Side-chain changes in a helical minibinder against a YqgF/RNase H-like protein

The starting design is a 79-residue minibinder that lays two helices against a YqgF/RNase H-like domain-containing protein from Mesangiospermae. All structures and effects on binding described here come from computation, not from experiment.

Target sequence: MAAAKPTEPAPLRGSGAAVAASQRAFLLPPQKPRRIRAGAIRASPRSSSSGSPDELPAALLPNARRLRRRDGCGFSLGIDLGEARTGLAVGRGVTLPRPLTVLRLRGQRLELMLLDIAHQQEADELIVGLPVSADGSETPQSNKVRSVVGRLAVQAADRGLRVYLQDEHGTSIDALEFMISRGVKRSARDVKSDAYSAMMILERYFSSSGQGAKIVLPKQPELQGKLIAKSRQDAEF

Starting design: QDEEELIEDEIMYFAAKRMYKAQTKFLNKLKEELKDPDLDPKKKKKLEKQLKFKEEDFKEHIKEMEEIAKRIEEKKKKQ

The two are predicted to dock like this:
Amino acid sequence: MAAAKPTEPAPLRGSGAAVAASQRAFLLPPQKPRRIRAGAIRASPRSSSSGSPDELPAALLPNARRLRRRDGCGFSLGIDLGEARTGLAVGRGVTLPRPLTVLRLRGQRLELMLLDIAHQQEADELIVGLPVSADGSETPQSNKVRSVVGRLAVQAADRGLRVYLQDEHGTSIDALEFMISRGVKRSARDVKSDAYSAMMILERYFSSSGQGAKIVLPKQPELQGKLIAKSRQDAEF
Amino acid sequence: QDEEELIEDEIMYFAAKRMYKAQTKFLNKLKEELKDPDLDPKKKKKLEKQLKFKEEDFKEHIKEMEEIAKRIEEKKKKQ
């Protein structure tokens, strides 16, 4: 059986153009721009890292920790948030994650595009890399990521999308080092590196069976309730 | 173009090898947990089901790795 044919188009949600490039990921953002910011909500202090890990209700478990896998979960959208570029990848536990695209958006435009892409990819969760230091300490970049993800989690909950932070130390370096060792041209490396870094975030997420994923919840109880209600239907067998 | 496709497959294989090692480690951990004679029956049943699903996933992952390895080998022969 020849496997040299183009990859199947089916993994990407087909509104007629299933591949990242054919999805027009750089087109107009979704239509929920201005009513989203409900204040400076920070979900960052998952500082409950000191307390009761793994006591999430079933409705809020990351896909990688759910009993009914492969056929009972949607996709995961992996996200590598950078200063100027955001790398994306898509995956579902049984299959190797794949790089999707790189976005050159910021702020609310980025956040809305991520939600639109998640819908197009039939994802039910967002896995955002958290670039902590090798010993797990926060960095200026990890703090910036927490701030963006806190805002993203508010908008995501409204759509029933769960958001998690995944430790990503080393993922960007691994992919970049490999590309350099194989002689990938600098221009190609710059464009693709972030998408492969997002793929490696999902690799780590699934390789740890979701144990390193920390949920980011909106502060508002009504949004938490909405998220749980929508996710409860997906979590039951 | 062909060189770029080979490099992309090699990156995918690099990631696949990391997942293979992690899945092996996770499966071995589950098997060790199931050896506990004092394990709560409800927890034992959940772990057994989890092990079954993870073993099925692992077999699929190995098939995917073999497909990538075949593509890499075929592309190197063209070089």

The binder's first helix rests Ile11, Phe14 and Ala15 on a largely hydrophobic, helical surface that includes target Phe178, Tyr196 and Met200. Around them, binder Glu8, Glu10 and Arg18 form salt bridges. The second helix follows the target's loops, with binder Phe53 against target Leu67 and binder Glu64 against target Leu96.

1. The first candidate changes lysine 46 to methionine and histidine 61 to tyrosine, both in the second helix. The predicted effect is negative. Position 46 only grazes target Leu67 in either form, while Tyr61 spreads over target Val94, Thr95 and Leu96, where histidine had merely brushed Leu96. The binder shifts, but these contacts do not explain the loss.

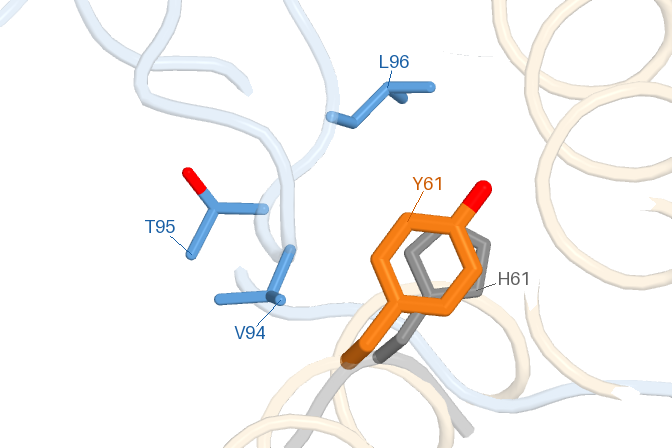
Histidine 61 to tyrosine beside target Val94, Thr95 and Leu96, with the old side chain gray (overlaid on the new pose), the new one orange and target residues blue. Only one of the repeated predictions is pictured each time, with dashes for its possible hydrogen bonds; the text goes by what most predictions agree on, which may be fewer bonds.

2. Changing isoleucine 11 to arginine and glutamate 56 to arginine, one in each helix, has a strongly negative predicted effect. The binder can no longer be placed reliably. Glu56 had no stable partner, whereas Ile11 lay against target Phe178, Met179 and Tyr196, so a charge in that hydrophobic site is the likelier cause.

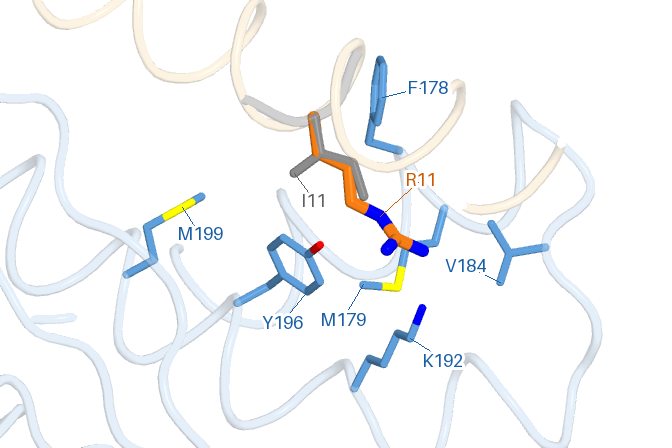
Isoleucine 11 to arginine, overlaid on the earlier pose, near target Phe178, Met179 and Tyr196.

3. This candidate combines alanine 15 to arginine, phenylalanine 26 to leucine and aspartate 57 to alanine. Its predicted effect is strongly negative, and no dependable arrangement emerges. Ala15 sat against target Met200, where a long, charged side chain may fit poorly, although the other changes could contribute.

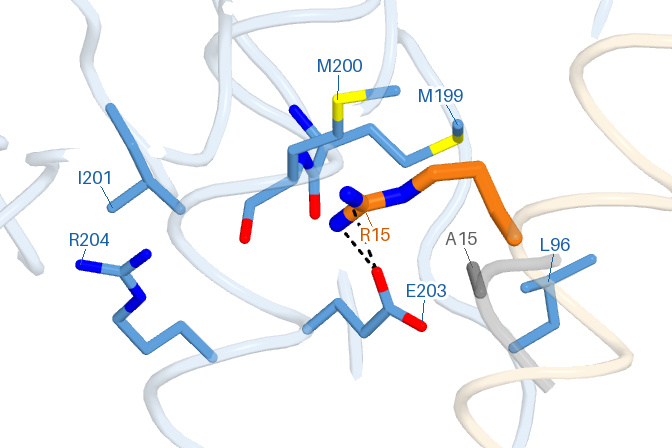
Alanine 15 to arginine near target Met199, Met200 and Glu203.

4. In the first helix, changing isoleucine 11 to phenylalanine and phenylalanine 26 to asparagine has a positive predicted effect. Phe11 keeps target Phe178 and Tyr196 and exchanges Met179 for Ala175, Met199 and Met200, suggesting that the ring fills the site better. Asn26 hydrogen-bonds to the backbone of target Ser207, replacing packing on Ser209. Either change may be responsible, and both are carried forward.

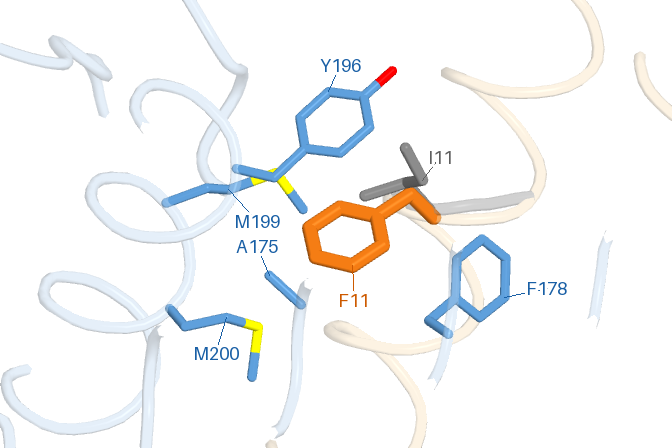
Isoleucine 11 to phenylalanine among target Ala175, Phe178, Tyr196, Met199 and Met200.

5. With phenylalanine 11 to valine, arginine 18 to histidine and glutamate 60 to isoleucine, the predicted effect relative to the best design so far is negative. Val11 reaches only target Met179 and Tyr196. His18 hydrogen-bonds to target Glu203 but lacks arginine's salt bridges to it and to Asp174. These losses plausibly outweigh the packing of Ile60 on target Val94.

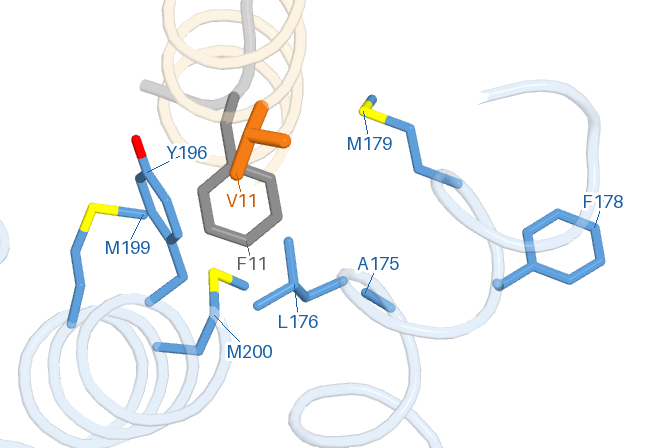
Phenylalanine 11 to valine near target Phe178, Met179 and Tyr196.

6. Alanine 22 to glycine and lysine 29 to aspartate, late in the first helix, give a negative predicted effect. Gly22 loses most of alanine's contact with target Ser207, and Asp29 gives up a faint approach to target Gln23 and Phe26. Glycine's flexibility may also weaken the helix.

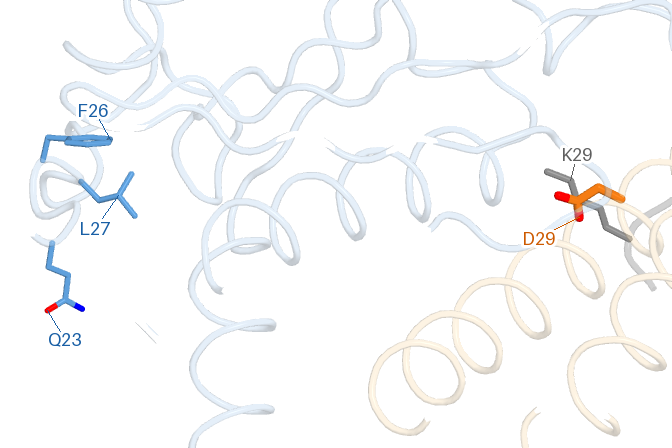
Lysine 29 to aspartate near target Gln23, Phe26 and Leu27.

7. For glutamate 4 to valine with histidine 61 to asparagine, the predicted effect is negative. Early in the first helix, Val4 loses glutamate's contact with target Lys192, while Asn61 scarcely reaches target Leu96, on which histidine rested. Both helices thus give up packing, and either loss could matter.

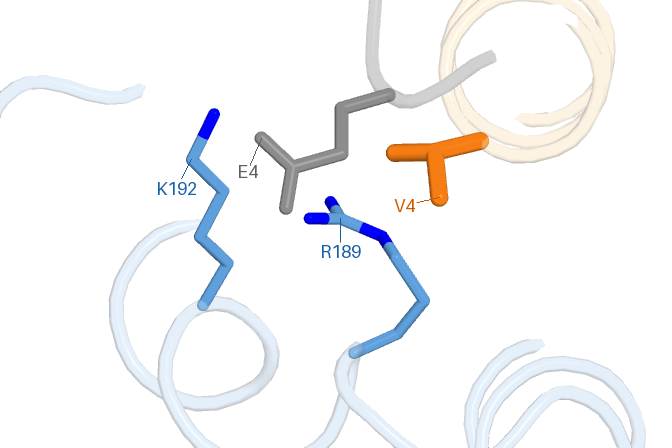
Glutamate 4 to valine near target Arg189 and Lys192.

8. Alanine 22 to glycine returns, now with aspartate 57 to asparagine, and the predicted effect is negative. Contact with target Ser207 fades again. In the second helix, neutral Asn57 stays on target Val94 but loses aspartate's salt bridge to target Arg70. Suspicion falls on glycine, which is shared with candidate 6, although neither candidate isolates it.

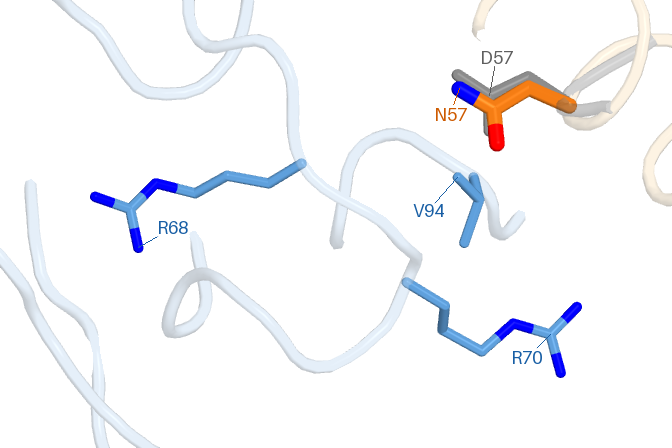
Aspartate 57 to asparagine near target Arg68, Arg70 and Val94.

9. The second helix receives histidine 61 to tyrosine and glutamate 64 to isoleucine, with a negative predicted effect. Tyr61 lies on target Leu96 as histidine did, while position 64 moves from that leucine to target Thr95. The binder shifts, but the contacts offer no clear cause.

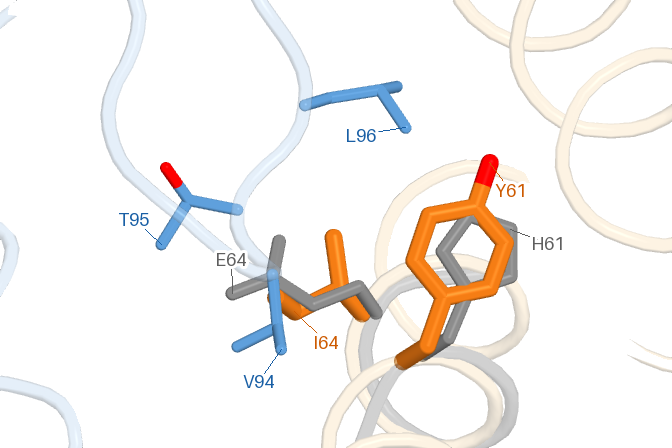
Glutamate 64 to isoleucine and histidine 61 to tyrosine beside target Val94, Thr95 and Leu96.

10. Changing glutamate 8 to aspartate and histidine 61 to alanine is negative in its predicted effect. Asp8 trades packing on target Pro99 for a salt bridge to Lys192 and a hydrogen bond to Tyr196, while Ala61 loses target Leu96. The new polar contacts apparently fail to compensate for packing lost here and elsewhere.

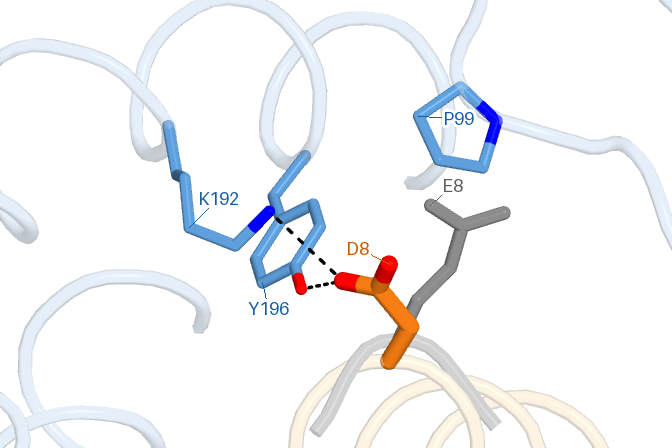
Glutamate 8 to aspartate near target Pro99, Lys192 and Tyr196.

11. This candidate pairs alanine 15 to leucine with isoleucine 68 to glutamine. The predicted effect is positive. Leu15 settles against target Met199, Met200 and Glu203, which alanine hardly reached, while Gln68 preserves the second helix's contact with target Leu96. Filling space at position 15 is the likelier explanation, though binder His61 also gains a hydrogen bond to the backbone of target Val94. This becomes the best design so far.

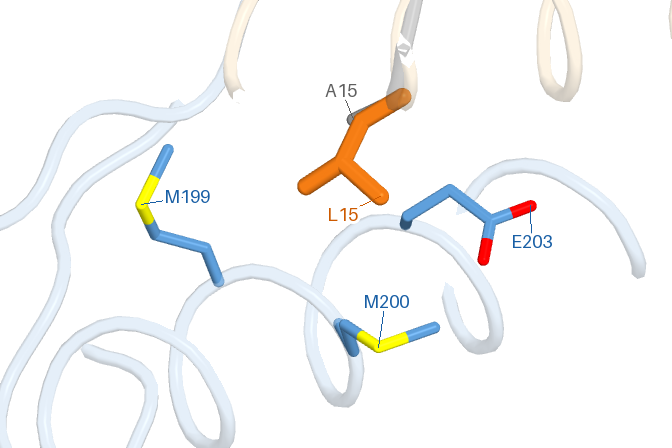
Alanine 15 to leucine beside target Met199, Met200 and Glu203.

12. Together, tyrosine 13 to leucine, alanine 22 to glutamine and phenylalanine 53 to tryptophan have a negative predicted effect. Position 13 still has no lasting partner, Gln22 remains on target Ser207, and Trp53 remains on target Leu67 and Arg69. The binder moves, but the unchanged partners leave the result unexplained.

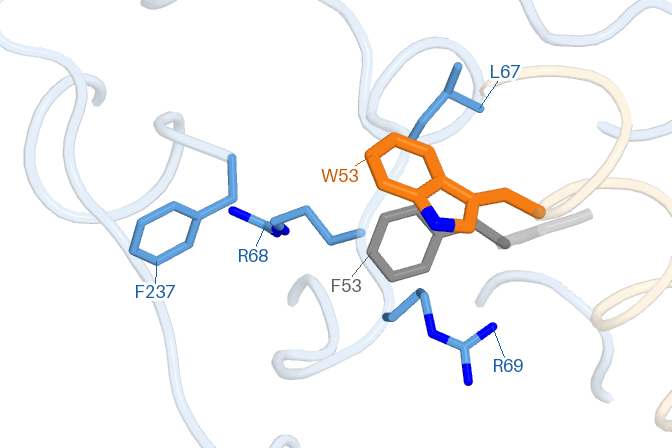
Phenylalanine 53 to tryptophan near target Leu67, Arg68 and Arg69.

13. When the first helix takes isoleucine 7 to phenylalanine and arginine 18 to isoleucine, the predicted effect is strongly negative. The binder's placement becomes uncertain. Ile7 had rested on target Val184, and Arg18 had formed a salt bridge with target Glu203. Crowding by the ring, loss of the charge, or both could be responsible.

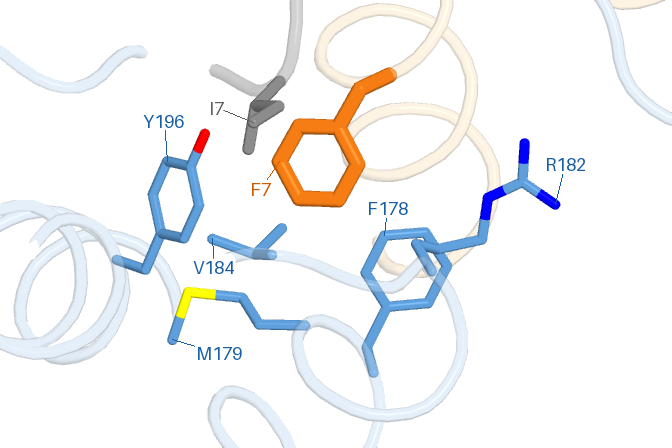
Isoleucine 7 to phenylalanine near target Phe178, Arg182 and Val184.

14. Methionine 12 to isoleucine, phenylalanine 14 to methionine and histidine 61 to phenylalanine give a positive predicted effect. Ile12 retains target Leu96 and Met199 but leaves Arg98, and Met14 retains target Phe178. Phe61 covers target Val94 and Leu96, giving up histidine's hydrogen bond. As the binder shifts, its Leu15 reaches target Pro97 and its Met19 reaches target Phe206. Broader hydrophobic packing seems to outweigh lost polar contacts, including the salt bridge from Arg18 to target Glu203. All three changes are kept.

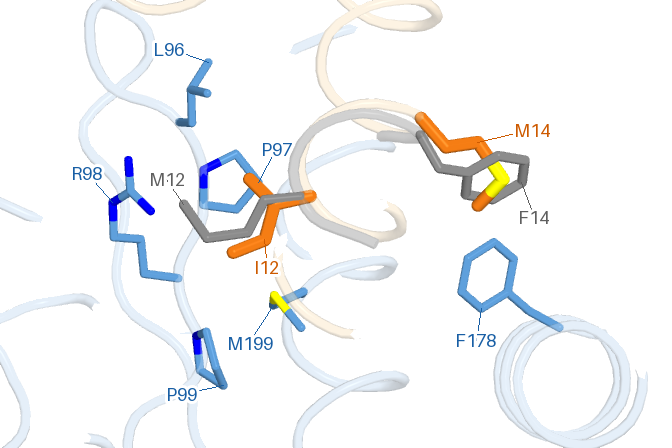
Methionine 12 to isoleucine and phenylalanine 14 to methionine near target Leu96, Phe178 and Met199.

15. Changing glutamate 3 to histidine and glutamate 60 to isoleucine has an essentially neutral predicted effect. Position 3 stays out of steady contact. Ile60 keeps target Val94 and replaces a salt bridge to Arg69 with packing on Arg70, perhaps an even exchange. Neither change is adopted.

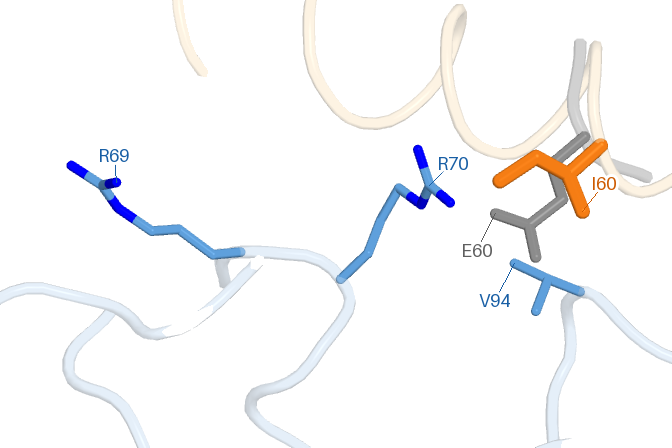
Glutamate 60 to isoleucine near target Arg69, Arg70 and Val94.

16. For alanine 16 to methionine, glutamate 60 to phenylalanine and arginine 71 to valine, the predicted effect is negative. Met16 stays on target Leu96, Phe60 takes the partners that isoleucine had, and Val71 removes a like charge near target Arg98. The cost may be indirect, since binder Phe61 loses target Leu96 and binder Gln68 loses its hydrogen bond to target Arg98.

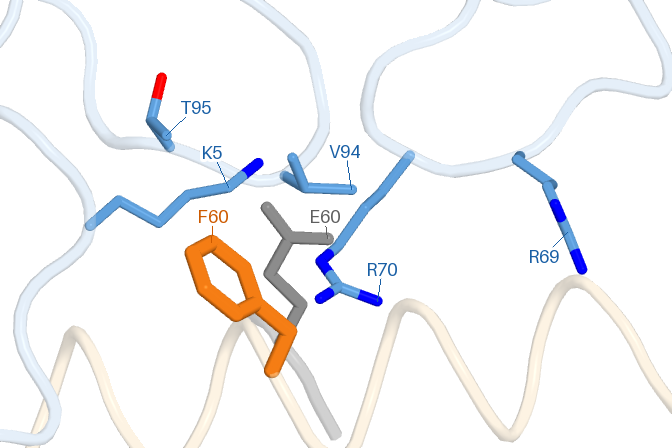
Glutamate 60 to phenylalanine near target Arg69, Arg70 and Val94.

17. Alanine 16 to glycine with phenylalanine 53 to aspartate has little predicted effect. Gly16 largely withdraws from target Leu96, and Asp53 from target Leu67 and Arg68. In possible compensation, binder Arg18 regains its salt bridge to target Glu203 and binder Met65 meets target Leu96. The best design so far stands.

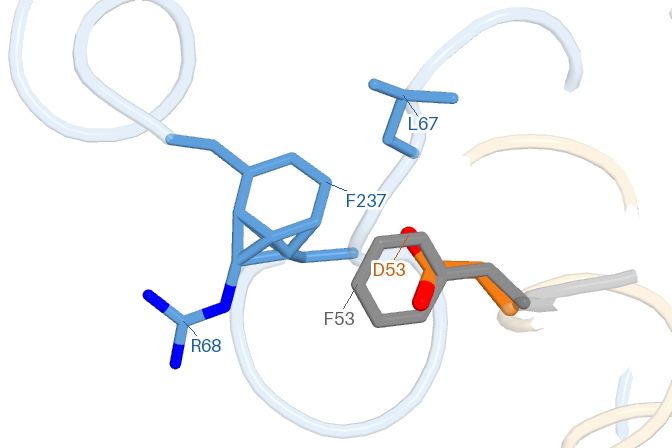
Phenylalanine 53 to aspartate near target Leu67, Arg68 and Phe237.

18. In the second helix, glutamate 60 to glutamine and lysine 75 to asparagine are roughly neutral in predicted effect and are not kept. Gln60 holds target Val94 without the salt bridge to Arg69, again suggesting that this bridge is dispensable. Position 75 has no regular partner in either form.

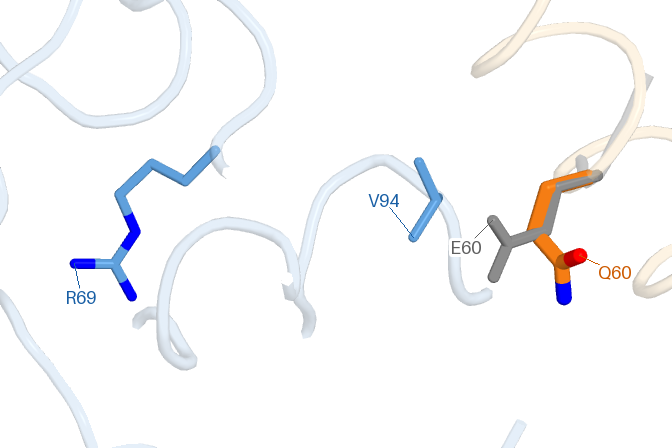
Glutamate 60 to glutamine near target Arg69 and Val94.

The best design overall is candidate 14, which also carries the changes of candidates 4 and 11. It differs from the start by Phe11, Ile12, Met14, Leu15, Asn26, Phe61 and Gln68. Their combined predicted effect is strongly positive, and the interface is modelled with confidence.

Final design: QDEEELIEDEFIYMLAKRMYKAQTKNLNKLKEELKDPDLDPKKKKKLEKQLKFKEEDFKEFIKEMEEQAKRIEEKKKKQ

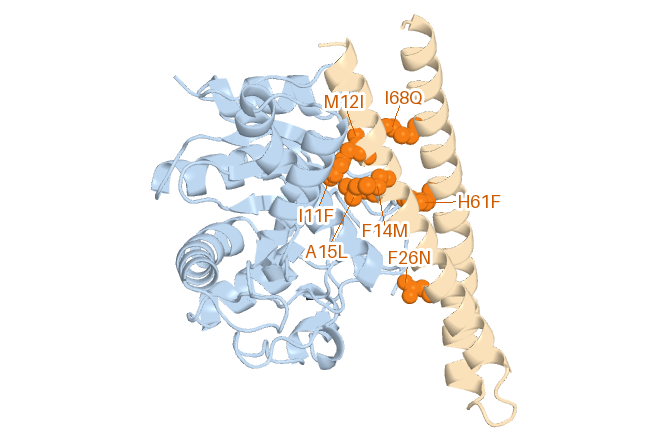
The final complex, with the target pale blue, the binder pale orange and side chains that differ from the start as orange spheres.

The predictions favor a hydrophobic face on the binder's first helix. It has an aromatic ring at position 11 among target Phe178, Tyr196, Met199 and Met200, and a leucine at 15 spanning those methionines and target Pro97. Binder Ile7, Ile12, Met14 and Met19 extend this face, while Ala22 and the polar Asn26 meet target Ser207 and Ser209. On the second helix, the favored design places phenylalanine at 61 over target Val94 and Leu96. Acidic binder residues at 4, 10 and 57 meet basic target residues around this core, whereas position 60 tolerates isoleucine or glutamine.

The predictions disfavor designs with arginine at 11 or 15, valine at 11, glycine at 22, histidine or isoleucine in place of Arg18, or tyrosine, asparagine or alanine at 61. Because every candidate combines changes, each preference is an inference. Together they point to close nonpolar packing in the core, with charged side chains kept at its edges.